The target is the beta-hydroxyacyl-(acyl-carrier-protein) dehydratase FabA/FabZ from Chlorobiaceae.

Target sequence: MRWLLIDKILEMAPGERALGVKCFSRSDLFFIDHFPGYPIVPGVLQIEMIAQLGGKCILADKQKLLPVLTSVKSAKFRKPIGPGDRVLIHVEVSMRKSYSLAKGSIELDGEHVSFAEVMYGHVPIPSGSINEHTASSLSGLPITGGI

Starting minibinder sequence: SEAKGLAILREAADVKEDEEEQADGGEETRSVYAMLRALRNKVLAALKLITDPAQKKQYRIVVIEDYADFYKENKLSEEGYQRRKRLLAEAKAQ

Folding the sequences together gives this model.
């Protein structure tokens, strides 16, 4: 199953920054096991949200490079996110030729409640086009689900 | 040569234990060195996808430059930074 962790992109400055939206529903399947009686959005999905938006921001710069998530430098979760919540996802990207860094946060009700910093390695694409299959086959992590 | 260029790149992307041990940093600094080790596998794989020799050479140069800049920007080992600068000069001289 693909994870569609960005419902809408509100702002996009290619290769620099982006702002996205994700809404969570009580029917989202990951709430079943996380946790019974206390449904909260898993921290790994919050990292994935930031990574997916950062990857879209990098791809929007029209480079012939595929961003592949290589590592998570840090992550912090200050408040739970749960069913019925609508969050804003903020990313700032620092692009280099061979790698990128993304710093991101998740905003709930005007408060930044989650933070992560991730690194992507760039993989050259000989044809100059990026499609979902190519991105999926080269990604070691979550970009495969949302791009 | 392509073989010599590849050896230079492999050396630049290899985080040495002495570089990491000289770093005066806690767990966060070790995490940054781990990020560079993870990046190494991706840049080497990416190089194999480039077929044009001139583009391969340019890619190796920019990767080494990016590693050197990363060491400087993150205040990692000074010896590691200087090593990448020397390797960059070697890569450009080929």
């Amino acid at each position: 199953m693909r994870w569609l962790l960005i419902d809408k992109i509100l702002e996009m400055a290619p290769g620099e920054r982006a702002l996205g939206v994700k809404c969570f529903s009580r029917s989202d399947l990951f709430f079943i096991d996380h946790f019974p009686g206390y449904p909260i959005v898993p921290g790994v999905l919050q990292i994935e949200m930031i990574a997916q938006l950062g990857g879209k921001c990098i791809l929007a710069d029209k480079q012939k490079l595929l961003p592949v998530l290589t590592s998570v430098k840090s992550a912090k979760f200050r408040k739970p996110i749960g069913p019925g919540d609508r969050v804003l996802i903020h990313v700032e990207v620092s692009m280099r030729k061979s790698y990128s860094l993304a710093k991101g946060s998740i905003e709930l009700d005007g408060e930044h409640v989650s933070f992560a910093e991730v690194m992507y390695g760039h993989v050259p694409i000989p044809s100059g086009s990026i499609n979902e299959h190519t991105a999926s086959s080269l990604s070691g992590l979550p970009i495969t689900g949302g791009i | 040569s392509e073989a010599k260029g590849l050896a230079i790149l492999r050396e630049a992307a290899d985080v040495k234990e002495d570089e990491e041990e000289q770093a005066d940093g806690g767990e966060e600094t070790r995490s940054v060195y781990a990020m560079l080790r993870a990046l190494r596998n991706k840049v080497l794989a990416a190089l194999k996808l480039i077929t044009d020799p001139a583009q391969k050479k340019q890619y190796r140069i920019v990767v080494i430059e990016d590693y050197a800049d990363f060491y400087k920007e993150n205040k990692l080992s000074e010896e590691g930074y200087q090593r990448r600068k020397r390797l960059l000069a070697e890569a450009k001289a080929q």

All structures and outcomes here were predicted by a model, and none was measured in the lab.

The first candidate changed L to V at position 39, in the binder's second helix, and by the model it was less likely to bind than the starting design. Neither version could be placed reliably on the target, so there were no contacts to compare. Valine is shorter than leucine and less comfortable in a helix, and either property may have mattered. The starting design remained the current lead.

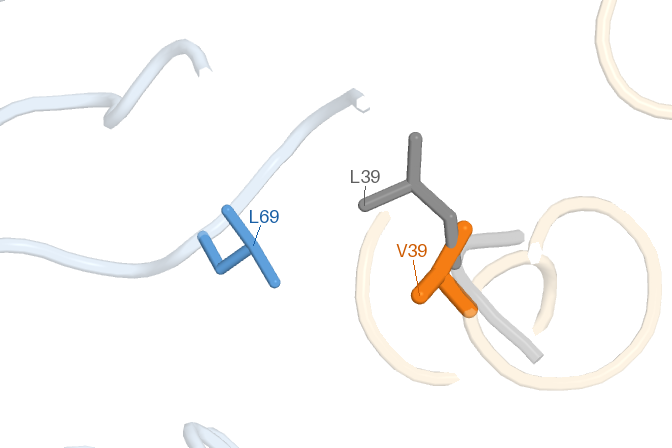
L to V at position 39, with the old binder overlaid on the new pose, the old side chain in gray, the new one in orange and target L69 in blue. Only one of the repeated predictions is pictured each time, with dashes for its possible hydrogen bonds; only those that persist from model to model count as bonds in the text.

Replacing A with L at position 46, further along that helix, also lowered the predicted chance of binding. The larger hydrophobic side chain left the binder still without a convincing position on the target, so contacts could not explain the drop.

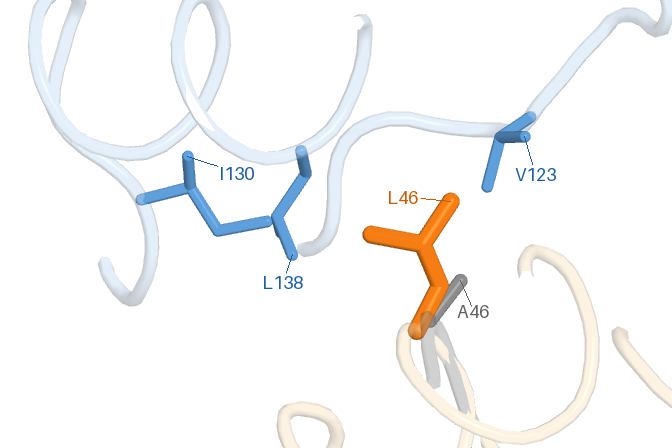
A to L at position 46, with target V123, I130 and L138 and the old binder overlaid on the new pose.

With N to S at position 74, in the third helix, the model again judged binding less likely. How the binder docked was uncertain with either small polar residue, which left the cause open. The starting sequence stayed in place.

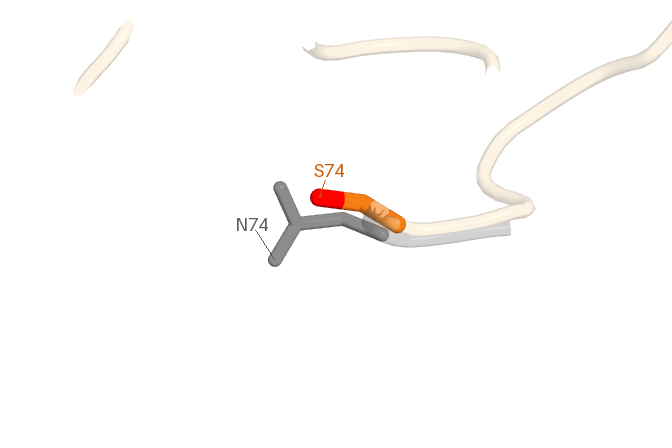
N to S at position 74, with the old binder overlaid on the new pose and no target residue near enough to draw.

Changing V to H at position 32, in the second helix, made the binder far more likely to bind, by the model. A well-defined complex now appeared, in which binder H32 formed a hydrogen bond to K73 on a target strand. An unprotonated histidine nitrogen can accept a hydrogen bond from lysine, which valine's side chain cannot do, and this may have helped settle the helix in one orientation. This candidate became the current lead, and H32 was carried forward.

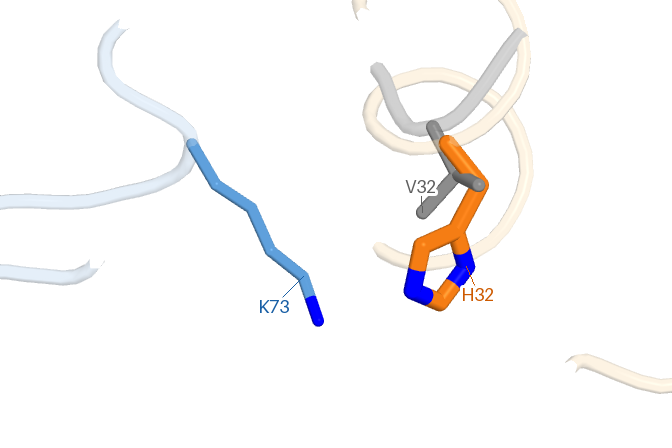
V to H at position 32, shown with target K73.

A to Q at position 38, also in the second helix, came out less likely to bind than the current lead in the prediction. The alanine had rested against target T70, whereas the glutamine lay against the neighboring S71. A methyl group may simply have fitted better where helix met strand, since the long polar side chain gained no hydrogen bond to the target in return for its bulk. Alanine was kept.

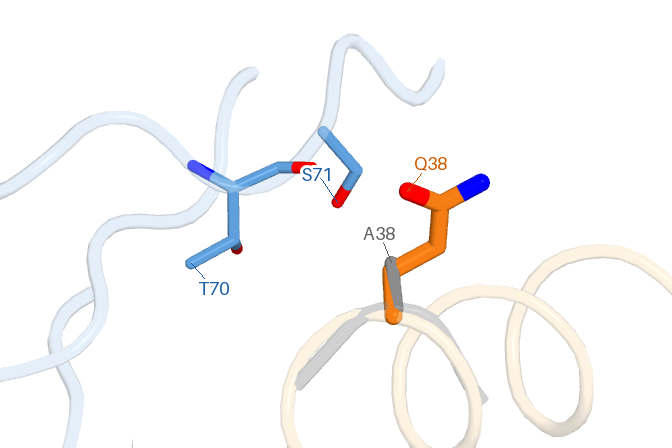
A to Q at position 38, shown with target T70 and S71.

The model rated A to E at position 46 far less likely to bind. In the current lead, binder A46 sat against target V123, and with glutamate the binder no longer had a dependable placement. Pressing a charge against a hydrophobic side chain is costly, but uncharged leucine had also done worse here, albeit before H32 was present. A need for a small residue would fit both results, and A46 stayed.

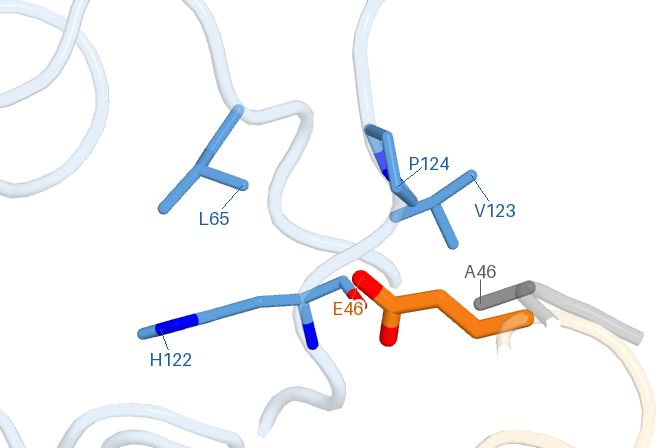
A to E at position 46, shown with target L65, H122, V123 and P124.

Swapping M for L at position 35, one turn from binder H32, made predicted binding far less likely. Both side chains touched target K73 and M119, so the list of partners did not explain the loss. One possibility is that flexible, unbranched methionine fitted between those long side chains in a way that branched leucine could not. The replacement looked conservative on paper, but it was dropped.

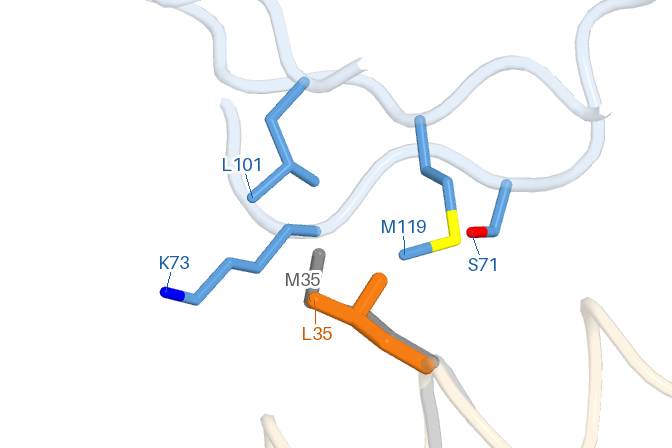
M to L at position 35, shown with target S71, K73, L101 and M119.

Next came V to L at position 63, in the third helix, which was far less likely to bind according to the model. The valine had only grazed target S98, yet with leucine the docking became uncertain. So faint a contact hardly accounted for the result, although the longer side chain might have crowded the target loop or disturbed the packing of the binder's own helices. The current lead kept V63.

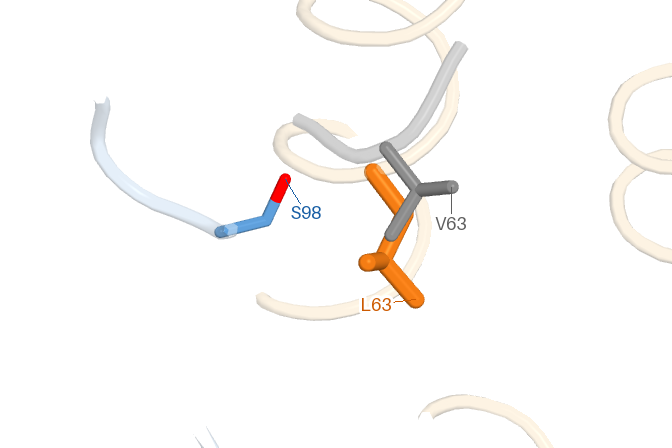
V to L at position 63, shown with target S98.

K to V at position 42, in the second helix, raised the modelled likelihood of binding. The lysine had lain against target V68 and T70, while the valine kept T70 and met G121 in place of V68. Glycine leaves room on the face of a sheet, and a compact hydrophobic group probably suited that spot better than a lysine with no charged partner on the target. V42 joined H32 in the current lead.

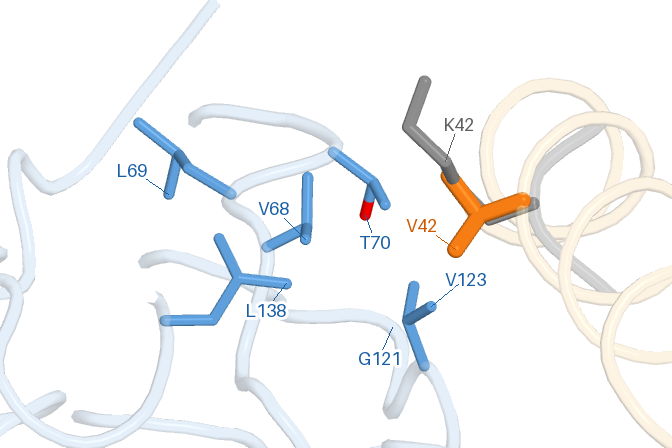
K to V at position 42, shown with target residues including V68, T70 and G121.

The candidate with M to Y at position 35 was far less likely to bind, by the model. Tyrosine kept methionine's contacts with target K73 and M119 and also reached S71 and L101, while binder D66 gained packing against target S98. Touching more of the target evidently did not mean fitting it better. Together with the leucine result, this suggested that the site favored methionine's slim, adaptable shape, and M35 was retained.

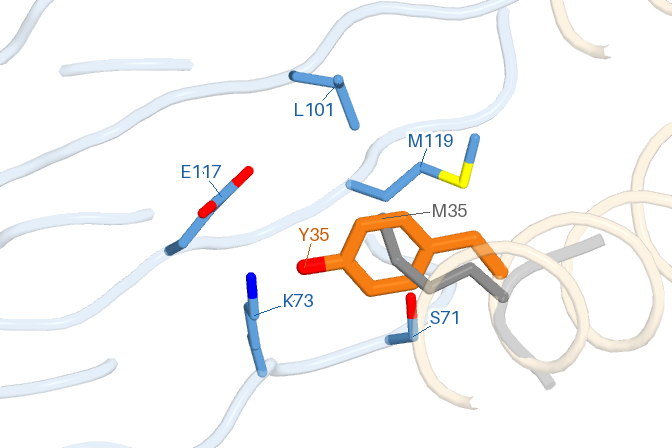
M to Y at position 35, shown with target S71, K73, L101, E117 and M119.

When V was changed to W at position 62, in the third helix, the model found binding more likely. Both residues leaned on K97 in a target loop, but a broad indole ring can cover more of a lysine's hydrocarbon stem than valine can. Binder L49 also picked up a contact with target P126, so some of the benefit may have come from a small shift in how the binder sat. The current lead now carried H32, V42 and W62.

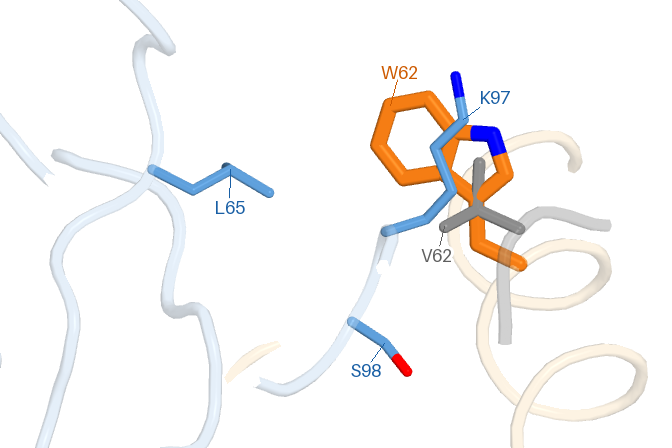
V to W at position 62, shown with target L65, K97 and S98.

One turn along, D to T at position 66 left the binder far less likely to bind in the model. The aspartate had made hydrogen bonds to the backbone of target K97 and S98 and to the S98 side chain, and it had rested against Y99. With threonine, no reliable arrangement of the complex remained. A carboxylate can gather several hydrogen bond donors from a loop at once, a job that the shorter, neutral threonine presumably could not take over. D66 stayed.

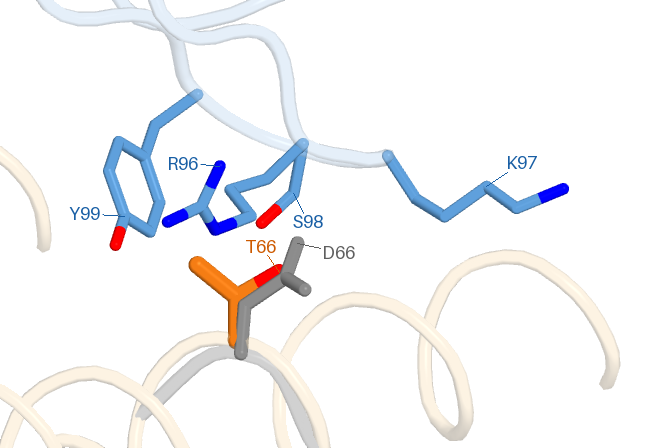
D to T at position 66, with the variant overlaid on the earlier design's pose beside target R96, K97, S98 and Y99.

E to W at position 28, early in the second helix, left the predicted chance of binding about the same. The glutamate's salt bridge to target K73 disappeared, and the tryptophan found no lasting partner. Elsewhere, binder V42 gained a contact with target V68, while binder L49 lost target P126. The salt bridge therefore seemed dispensable, perhaps because H32 and M35 of the binder already engaged that lysine. The current lead was unchanged.

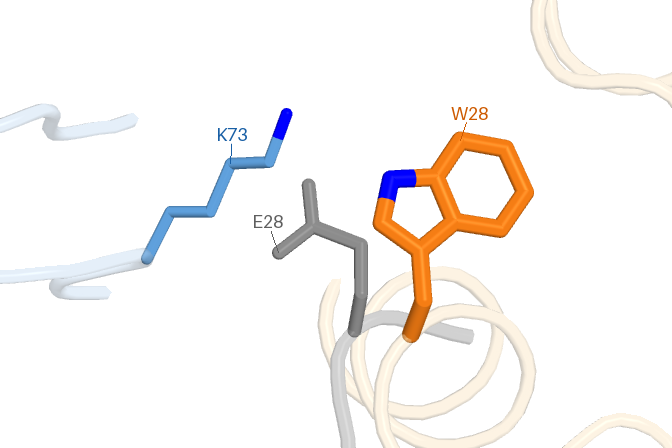
E to W at position 28, shown with target K73.

A to S at position 45, in the second helix, was about as likely to bind as the current lead, by the model. Neither residue made a consistent contact with the target, so the added hydroxyl apparently had nothing to work with. It was not adopted.

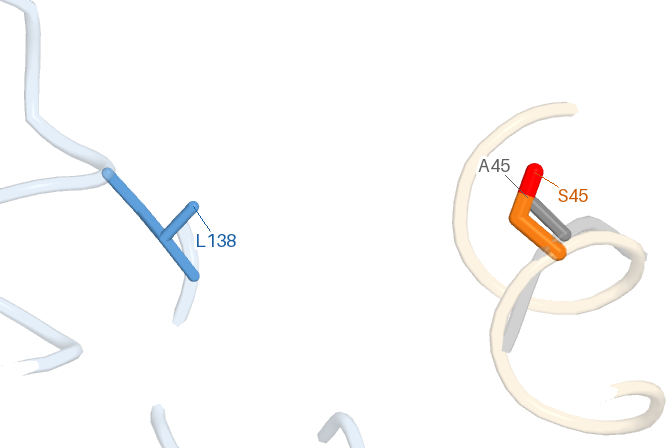
A to S at position 45, shown with target L138.

With A to L at position 45, the model again saw no real difference in the chance of binding. Leucine, like alanine, had no stable hold on the target, and although binder V42 gained a contact with target V68, that brought no evident benefit. Alanine remained.

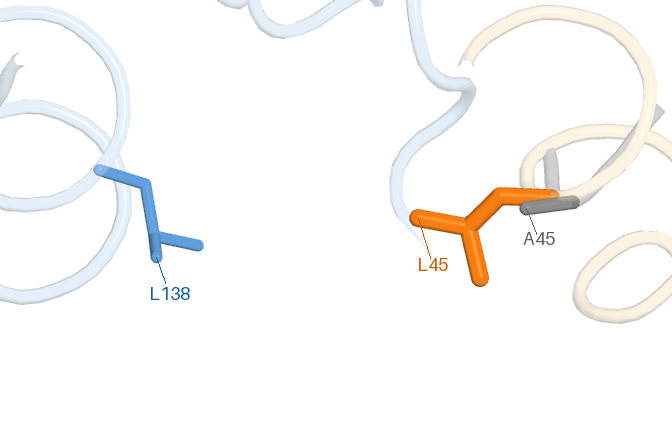
A to L at position 45, shown with target L138.

Changing A to W at position 45 likewise made predicted binding neither more nor less likely. Tryptophan was large enough to reach target V123, where alanine had no regular partner, but binder L49 lost its contact with target P126. The two effects may have cancelled, or both may have been minor. The replacement was not kept.

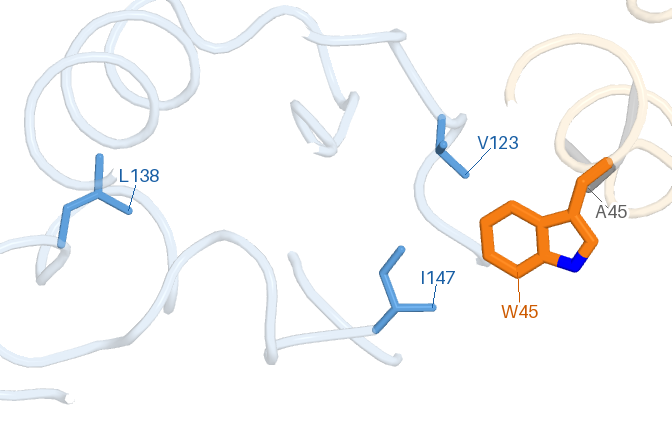
A to W at position 45, shown with target V123, L138 and I147.

The best design overall combined V to H at position 32, K to V at position 42 and V to W at position 62. By the model it was far more likely to bind than the starting design, and its interface was predicted with confidence.

Final sequence: SEAKGLAILREAADVKEDEEEQADGGEETRSHYAMLRALRNVVLAALKLITDPAQKKQYRIWVIEDYADFYKENKLSEEGYQRRKRLLAEAKAQ

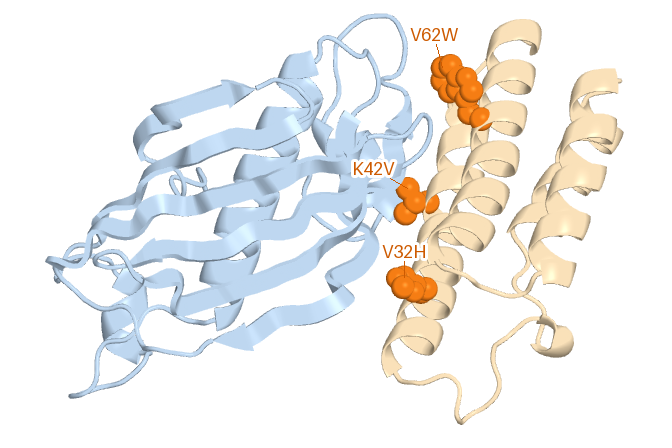
The whole final complex, with the target in pale blue, the binder in pale orange and the side chains that differ from the start as orange spheres.

For this target, the predictions favored a binder that laid two helices against the strands and their neighboring loops. On the second helix, that meant a hydrogen bonding histidine at position 32 for target K73, a flexible methionine at 35 against target K73 and M119, a compact hydrophobic residue at 42 against target T70, and a small alanine at 46 against target V123 and P124. On the third helix, it meant a large aromatic at 62 against target K97, valine rather than leucine at 63, and an aspartate at 66 to hydrogen bond with the target loop at K97 and S98.

Other contacts completed the modelled interface, although none was varied once the complex was well defined. Binder L39 and F70 covered target Y99 and M119, and binder L49 and I50 met target P126 and P124, respectively. Binder Y59 hydrogen bonded to the backbone of target H122, and binder E73 formed a salt bridge with target R96.

Binder positions 28 and 45 tolerated the replacements tried but offered no gain. The predictions argued most strongly against a branched or aromatic substitute for M35, a larger, charged residue at 46, extra length at 63 and loss of the carboxylate at 66, and more moderately against a long polar side chain at 38.